Mutations in a helical minibinder against a DUF4269 protein

The target is a DUF4269 domain-containing protein from Bacteroidota.

Target sequence: MVNESDVASLICAKLASFGAVQVGSFPIAVNVKGSDIDIICTFTNQSSFIGQLETLFAGYHGFYLNTKSIRGENCVVCRFVTESIPVEVFGQTTPIHQQYAWQHLQVEHRLLTLGGVNFRNLVMSFRDRGMKTEQAFAHALHLTGDPYEDLLAMFNEPDHSLKQMIAEI

Starting binder sequence: NEKLKELEEKFEELIEERAKLQKELKELIKKLKEAKDDEEKRKELEKALNAVMQKMSQNMSEQTVVEREMIEEEKKLQ

Here is the predicted structure of the unmutated complex.
């Protein structure tokens, strides 16, 4: 039986030269049925990155590759299915530690660590109702702005501030 | 009880490891900013930064596994 972790590890190994790391709901176990394996990359040459993605993954079911402009930066989105698990690979020229998906993951993991099982269960109750990951965390914290931006703002907050926010629920 | 205690000890070790990795990450980001236009130093630091981030990803996955195992062990004690 193949699990998500083994699949994600293999893909990240194949993309190691692009700084590949897994992000999204699986690394912190807030995934639901149908969740994607999400992987982010950084590249210096877009054509070379696209070529490598095609070489590695074009033979997979549902292979899709396209470019997008997000906040003026050209990004590469690649999707495919392996072992019946949907995968999304996202690349841009931004260093991994500055990519929003990585920063969201760090904030979300810190909140789960500081909030313990009770906070995790609260987040999962919203995930199970169909909220996206960032929405579920923001809703659990009673945040009223844009979930994406509200969580991102916490990346530079110290642990005691995050712990206080959890305690005030 | 004995298995839960082992899991709790492992979890604490993973939290300590994460804290060390976060300090290392902050130091590397600081060095990267200080290197500014030195391309060879930046390339070296980015490689080190990526390695730390890979270790942080593995640590995060291990923490999640251990936490789920502790929840399962607590259910057996109920």
């Amino acid at each position: 039986m193949v699990n998500e972790s083994d699949v994600a590890s293999l893909i990240c190994a194949k993309l190691a030269s692009f700084g590949a790391v897994q992000v999204g709901s699986f690394p912190i176990a807030v995934n639901v049925k149908g969740s994607d394996i999400d992987i982010i990359c950084t590249f210096t040459n877009q054509s070379s990155f696209i070529g490598q993605l095609e070489t590695l993954f074009a033979g997979y079911h549902g292979f899709y590759l396209n470019t997008k402009s997000i906040r003026g930066e050209n990004c590469v989105v690649c999707r495919f299915v392996t072992e019946s698990i949907p995968v999304e690979v996202f690349g841009q020229t931004t260093p991994i530690h500055q990519q929003y998906a990585w920063q969201h993951l760090q904030v979300e993991h810190r909140l789960l660590t500081l909030g313990g099982v009770n906070f995790r269960n609260l987040v999962m109750s919203f995930r199970d109702r169909g909220m996206k990951t960032e929405q579920a965390f923001a809703h659990a914290l009673h945040l009223t702005g844009d979930p994406y931006e509200d969580l991102l703002a916490m990346f530079n907050e110290p642990d005691h501030s995050l712990k206080q926010m959890i305690a005030e629920i | 009880n004995e298995k839960l205690k082992e899991l709790e000890e492992k979890f604490e070790e993973l939290i300590e490891e994460r804290a060390k990795l976060q300090k290392e990450l902050k130091e590397l980001i600081k060095k990267l900013k200080e290197a500014k236009d030195d391309e060879e130093k930046r390339k070296e630091l980015e490689k080190a930064l990526n390695a730390v981030m890979q270790k942080m990803s593995q640590n995060m996955s291990e923490q999640t596994v251990v936490e789920r195992e502790m929840i399962e062990e607590e259910k057996k004690l109920q």

All structures and binding effects described here are computed, not measured.

Variant 1 has glutamine in place of Arg18, in the binder's first helix, and phenylalanine in place of Met53, in its second. Predicted affinity is lower than for the starting design. Originally, Arg18 hydrogen bonds to target Gln106, and Met53 rests against target Ile96, His97 and Trp102. A rigid ring may fit that patch less well than flexible methionine, but the variant cannot be placed reliably, so its contacts are unknown.

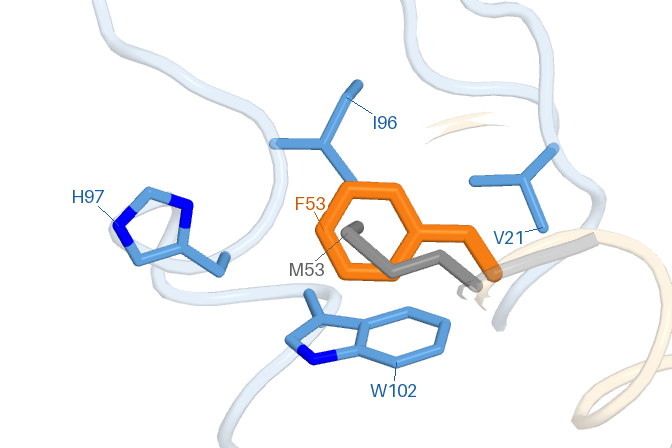
Phenylalanine in place of Met53 near target Ile96, His97 and Trp102, with the old side chain gray, the new one orange and the target's residues blue. The close-ups each come from a single predicted structure, whose polar contacts are dashed; the text counts only contacts that most of the models share.

Variant 2, with lysine in place of Leu25 and threonine in place of Met60, is disfavored by the calculation. Leu25 in the starting design lies against target Trp102, while Met60 covers target Pro27, Ile28, Leu105 and His109. The variant's pose is uncertain, though trading two hydrophobic side chains for a charged one and a small polar one plausibly weakens this packing.

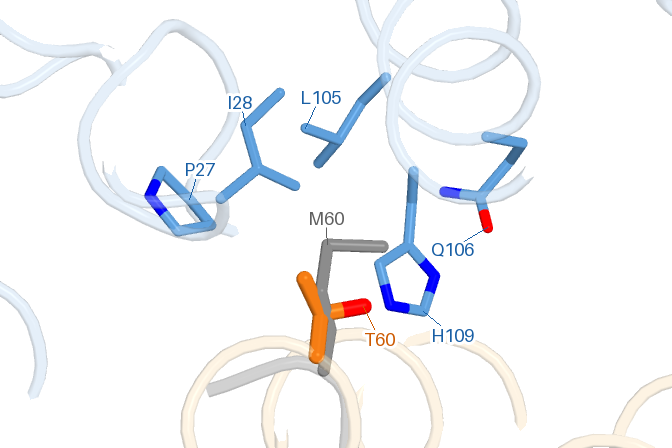
Threonine in place of Met60, laid onto the earlier pose, with target Pro27, Ile28, Leu105 and His109.

Variant 3 carries phenylalanine in place of Arg18 and arginine in place of Ser61, and the result is a large predicted gain. Phe18 exchanges the hydrogen bond to target Gln106 for packing against target His109. Whereas Ser61 only grazes target Pro27, Arg61 forms a salt bridge with target Glu4, contacts Ser5, hydrogen bonds to Gln22 and makes a backbone-to-backbone hydrogen bond with Pro27. Binder Asn50 and Ser57 also engage the target loop at Gly19 and Gln22, while Leu25, Met60 and Thr64 each give up a contact. The wider interface may explain the gain, but the two mutations cannot be separated. This variant becomes the running best.

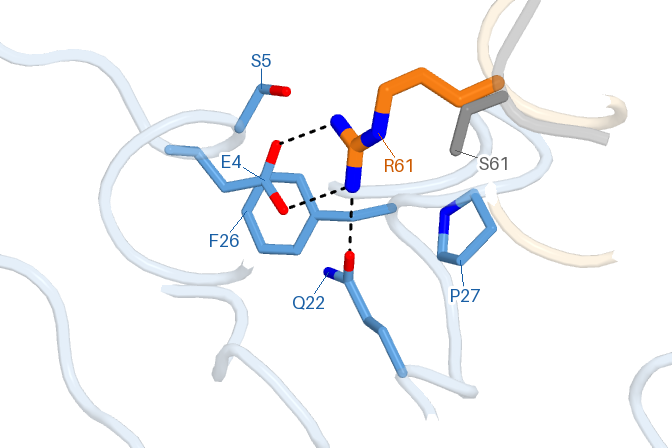
Arginine in place of Ser61, with target Glu4, Ser5, Gln22 and Pro27.

Variant 4 puts alanine in place of Met53 and threonine in place of Arg61. It is about level with the running best in the prediction and is not kept. Of the methionine's target partners, Ala53 retains only Trp102, and Thr61 keeps only the backbone bond to target Pro27. New packing of binder Leu25 on target Trp102 and binder Asn50 on target Ile96 may compensate. The salt bridge at position 61 appears dispensable.

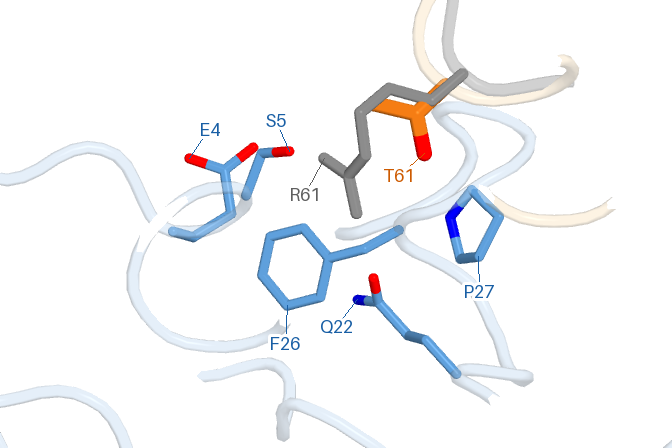
Threonine in place of Arg61, with target Glu4, Ser5, Gln22 and Pro27.

With phenylalanine in place of Met53 and arginine in place of Glu67, variant 5 comes out far behind in the prediction. No dependable pose emerges. In the running best, Glu67 lies at the edge of target Arg120, so an arginine here could be repelled. The ring may also crowd target Ile96, His97 and Trp102, although Phe53 is never tested alone.

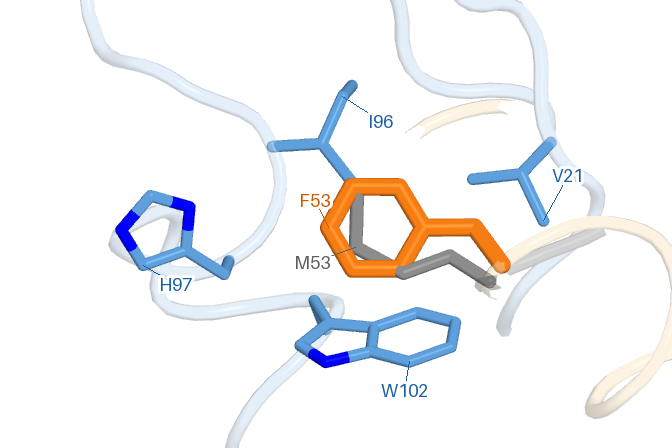
Phenylalanine in place of Met53, with target Val21, Ile96, His97 and Trp102.

Variant 6 introduces asparagine in place of Met60 and glutamate in place of Arg61, giving a large predicted loss. The binder adopts a different pose, in which Asn60 meets target Trp102 instead of Leu105 and His109, and Glu61 has no lasting contact. A polar amide probably suits the methionine's site poorly, and glutamate would bring a negative charge toward target Glu4.

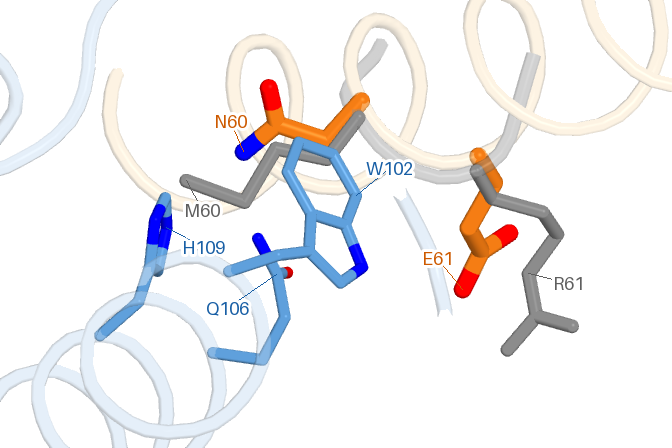
Asparagine in place of Met60 and glutamate in place of Arg61, with the old binder laid onto the new pose, near target Trp102, Gln106 and His109.

Variant 7 combines serine in place of Leu32, asparagine in place of Met53 and threonine in place of Arg61. Predicted affinity is much lower. Ser32 loses the leucine's light touch on target His97, and Asn53 also leaves His97 while staying against target Ile96 and Trp102. Thr61 merely brushes target Ser5 and Pro27. Since variant 4 tolerates Thr61, the two polar substitutions near target His97 are the likelier cause.

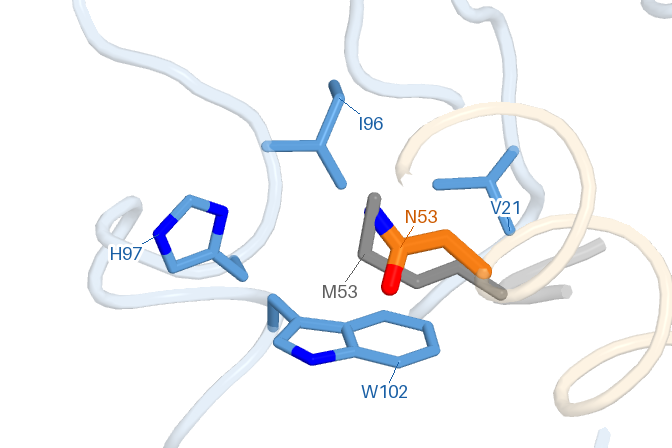
Asparagine in place of Met53, with target Ile96, His97 and Trp102.

Isoleucine in place of Met53 and leucine in place of Met60 make variant 8, which the calculation strongly disfavors. Local contacts do not explain this: Ile53 keeps all three of the methionine's partners, and Leu60 adds target Pro27. Elsewhere, binder Thr64 and Glu67 gain polar contacts, but Asn50, Ser57 and Arg61 lose their links to target Gly19, Gln22 and Glu4, respectively. The branched side chains may seat the helix differently.

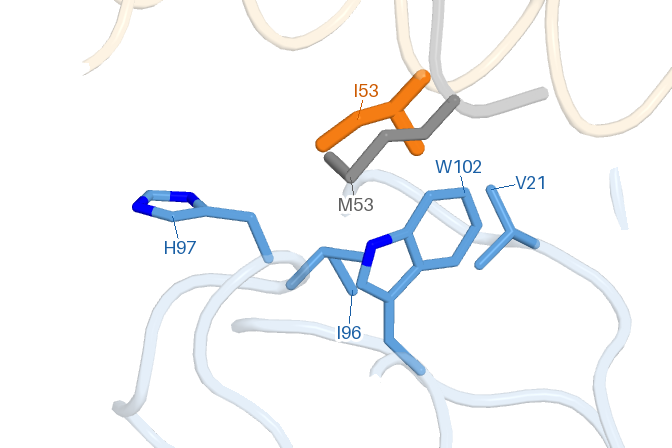
Isoleucine in place of Met53, with target Ile96, His97 and Trp102.

Variant 9, bearing aspartate in place of Leu25 and methionine in place of Ile71, scores below the running best in the prediction. Asp25 loses the leucine's marginal contact with target Trp102, and Met71 skims target Val117 just as the isoleucine does. These small changes say little about the cause, though a charge at position 25 may be costly beside a hydrophobic surface, as the lysine in variant 2 also suggests.

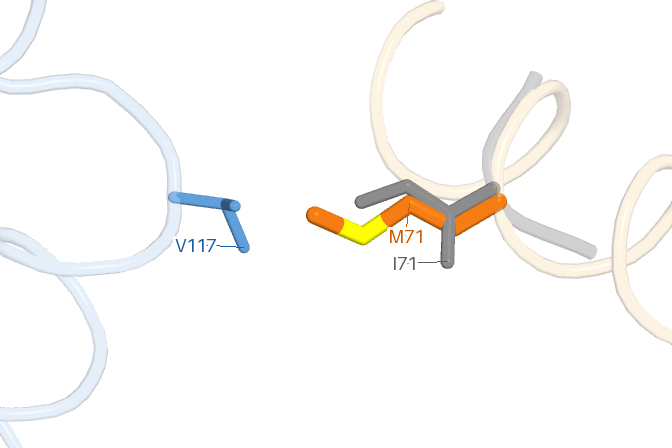
Methionine in place of Ile71, beside target Val117.

In variant 10, glutamate in place of Arg61 accompanies isoleucine in place of Arg68. The predicted loss is large. The pose shifts, Glu61 keeps none of the arginine's contacts, and binder Gln54 loses its hydrogen bond to the backbone of target Ala20. Ile68 lands on target His97, whereas the arginine grazes target Ala29. Both variants with Glu61 move the binder, which is consistent with repulsion from target Glu4.

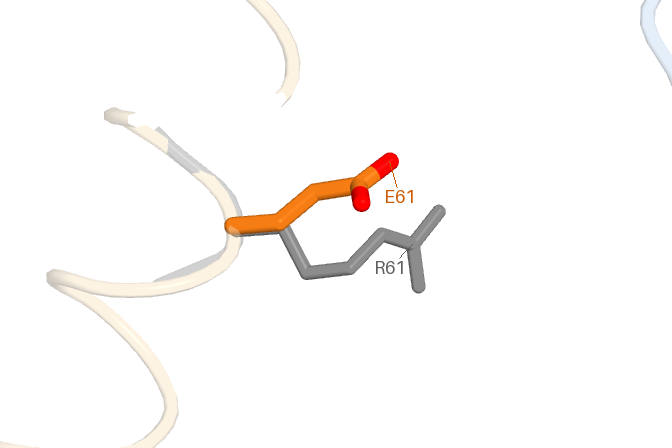
Glutamate in place of Arg61, with the old binder laid onto the new pose and no target residue close enough to be drawn.

Variant 11 has tyrosine in place of both Ser57 and Glu67, and its predicted affinity is far lower. Ser57 hydrogen bonds to the backbone of target Gln22; Tyr57 also bonds to Gln22 and packs against it and target Val21. Tyr67 lies on target Val117 instead of near Arg120. However, the pose shifts, and binder Asn50, Arg61 and Thr64 lose contacts with target Gly19, Pro27 and Ile28, respectively. The bulky rings may make their own contacts at the expense of the overall fit.

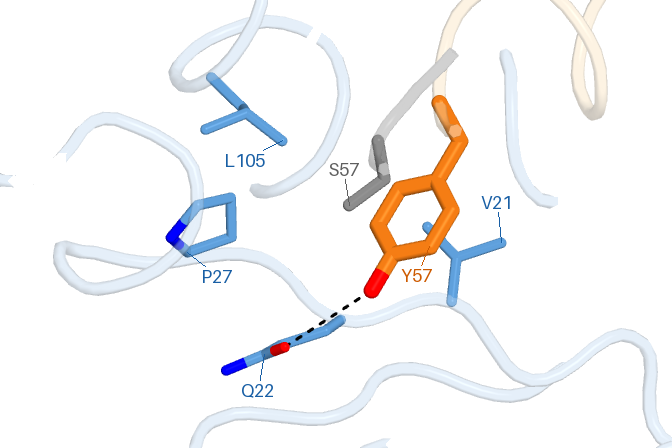
Tyrosine in place of Ser57, with target Val21, Gln22, Pro27 and Leu105.

Variant 12 brings together alanine in place of Lys23, valine in place of Ser57 and isoleucine in place of Met60. It is favored by the calculation. Position 23 stays out of contact. Val57 trades the serine's hydrogen bond for packing on target Pro27 and Trp102, and Ile60 rests on target Pro27 and His109 rather than Leu105 and His109. Binder Asn50 gains a hydrogen bond to the backbone of target Gly19, Glu67 forms a salt bridge with target Arg120, and Arg61 now packs on target Pro27 without the backbone bond. Compact hydrophobic groups seem to suit the proline ring, although no single mutation can be credited. All three are carried into the new running best.

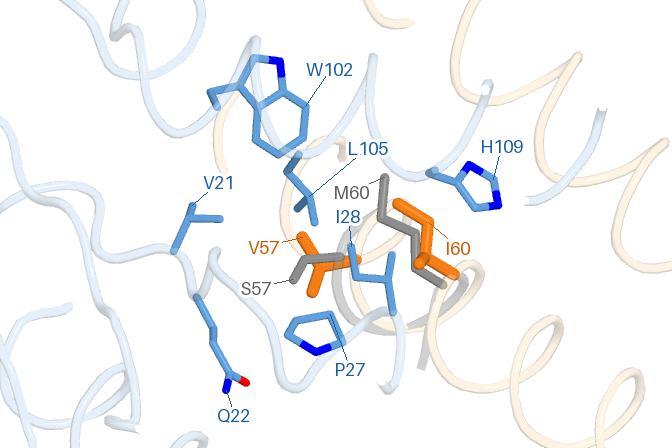
Isoleucine in place of Met60 and valine in place of Ser57, with target Pro27, Trp102, Leu105 and His109.

Variant 13, with valine in place of Asn59 and alanine in place of Thr64, comes out ahead in the prediction. Neither residue at position 59 makes steady contact with the target. In the running best, Thr64 bonds to the backbone of target Pro27 and packs on Ala29, whereas Ala64 only lightly touches that region. Binder Ile15 and Gln63 gain contacts with target Thr113, Gln63 packs on target His109, and binder Arg68 no longer sits close to the like charge of target Arg120. The smaller alanine may let the helices settle more comfortably, though Val59 could also contribute. This variant becomes the running best.

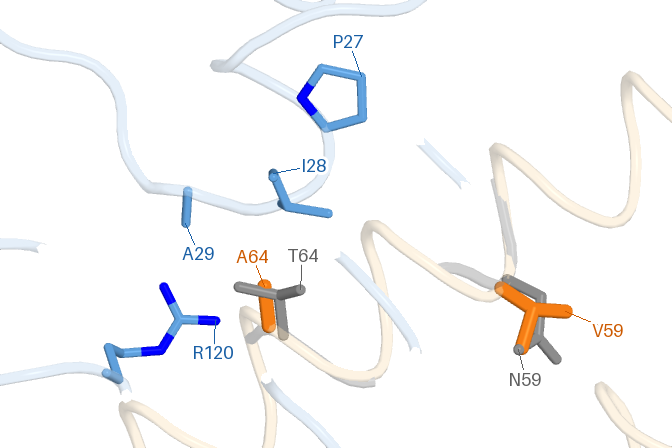
Alanine in place of Thr64 and valine in place of Asn59, with target Pro27, Ile28, Ala29 and Arg120.

Phenylalanine in place of Val57 and histidine in place of Arg61 give variant 14 a predicted loss. Phe57 keeps target Pro27 but leaves Trp102 for Val21 and Gln22. His61 lacks the arginine's salt bridge and hydrogen bond, and only brushes the target. Binder Asn50 detaches from target Gly19, as it does with Tyr57, suggesting that an aromatic ring at position 57 is too large.

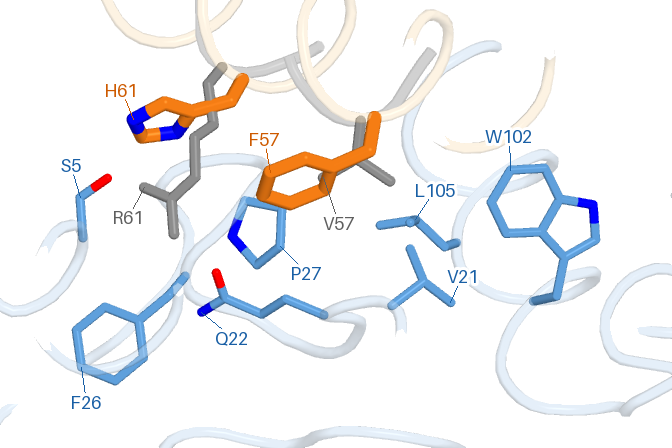
Histidine in place of Arg61 and phenylalanine in place of Val57, with target Val21, Gln22, Pro27 and Trp102.

Variant 15 has aspartate in place of Asn1 and alanine in place of Arg61. Predicted affinity is essentially unchanged, and the running best stands. Position 1 has no steady target contact in either form. Ala61 gives up target Glu4, Ser5 and Gln22 and only grazes Pro27, while binder Val57 picks up target Gln22. The arginine's contacts therefore seem to add little at this stage.

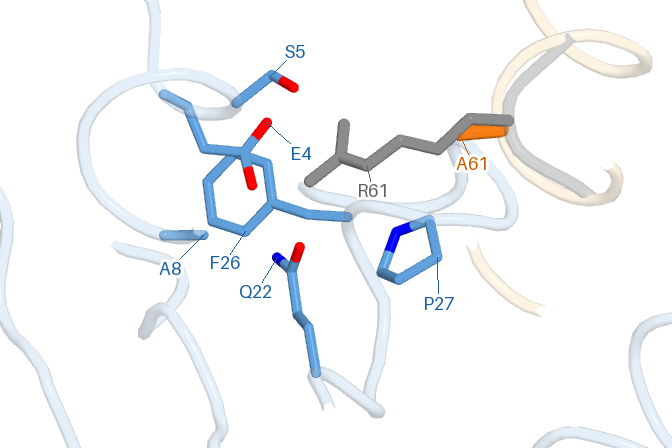
Alanine in place of Arg61, with target Glu4, Ser5, Gln22 and Pro27.

Variant 16, with asparagine in place of Leu49 and leucine in place of Glu67, roughly ties the running best in the calculation and is not adopted. Asn49 keeps only a trace of the leucine's packing on target His97. Leu67 loses the salt bridge to target Arg120 but still packs on Val117 and Arg120 and adds Gly116. Together with a new contact between binder Phe11 and target Thr113, this packing may offset the losses.

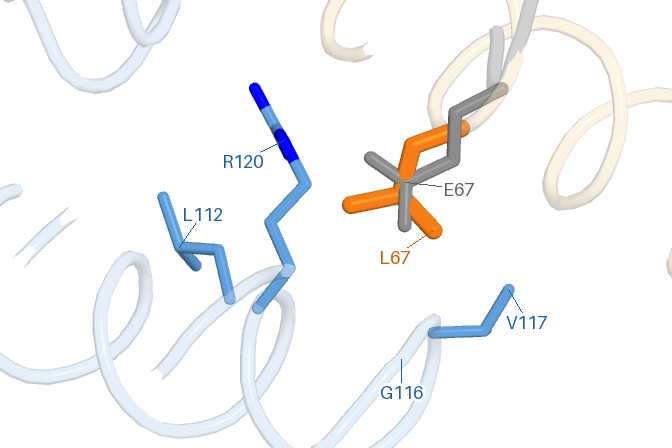
Leucine in place of Glu67, with target Gly116, Val117 and Arg120.

The best design overall is variant 13, which carries Phe18, Ala23, Val57, Val59, Ile60, Arg61 and Ala64. Its predicted affinity is far higher than that of the starting design, and its interface is modelled with confidence.

Final binder sequence: NEKLKELEEKFEELIEEFAKLQAELKELIKKLKEAKDDEEKRKELEKALNAVMQKMVQVIREQAVVEREMIEEEKKLQ

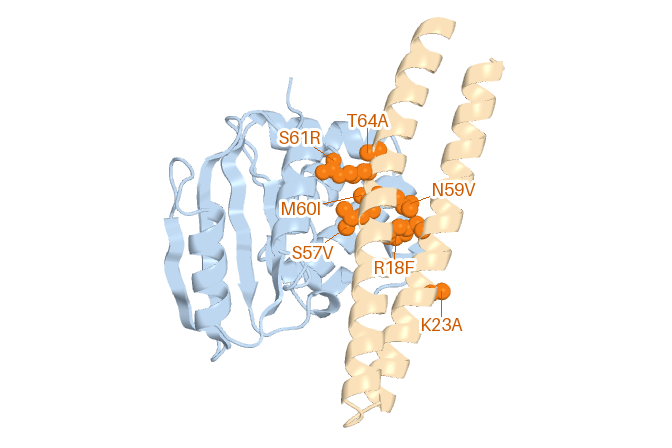
The final complex, with the target pale blue, the binder pale orange and the side chains that differ from the start as orange spheres.

The predictions favor a binder whose second helix lays well-fitted hydrophobic side chains along the target: Met53 against target Ile96, His97 and Trp102, Val57 against target Pro27 and Trp102, and Ile60 against target Pro27, Ile28, Leu105 and His109, followed by a small residue at position 64. From the first helix, Phe18 covers target His109 and Ile15 meets target Thr113. Around this core, binder Asn50 and Gln54 hydrogen bond to the target backbone at Gly19 and Ala20, and binder Gln63 bonds to target His109 and Thr113. The salt bridges appear optional, since position 61 tolerates alanine as well as arginine, and position 67 leucine as well as glutamate.

The calculations argue against aromatic rings at binder positions 53 and 57, polar residues at 60, a charge at 25, and charges that match a nearby target residue, such as glutamate at 61 or arginine at 67. Even conservative swaps at 53 and 60 can bring a large predicted loss. Because every variant combines mutations, these preferences are inferences from combinations rather than isolated effects.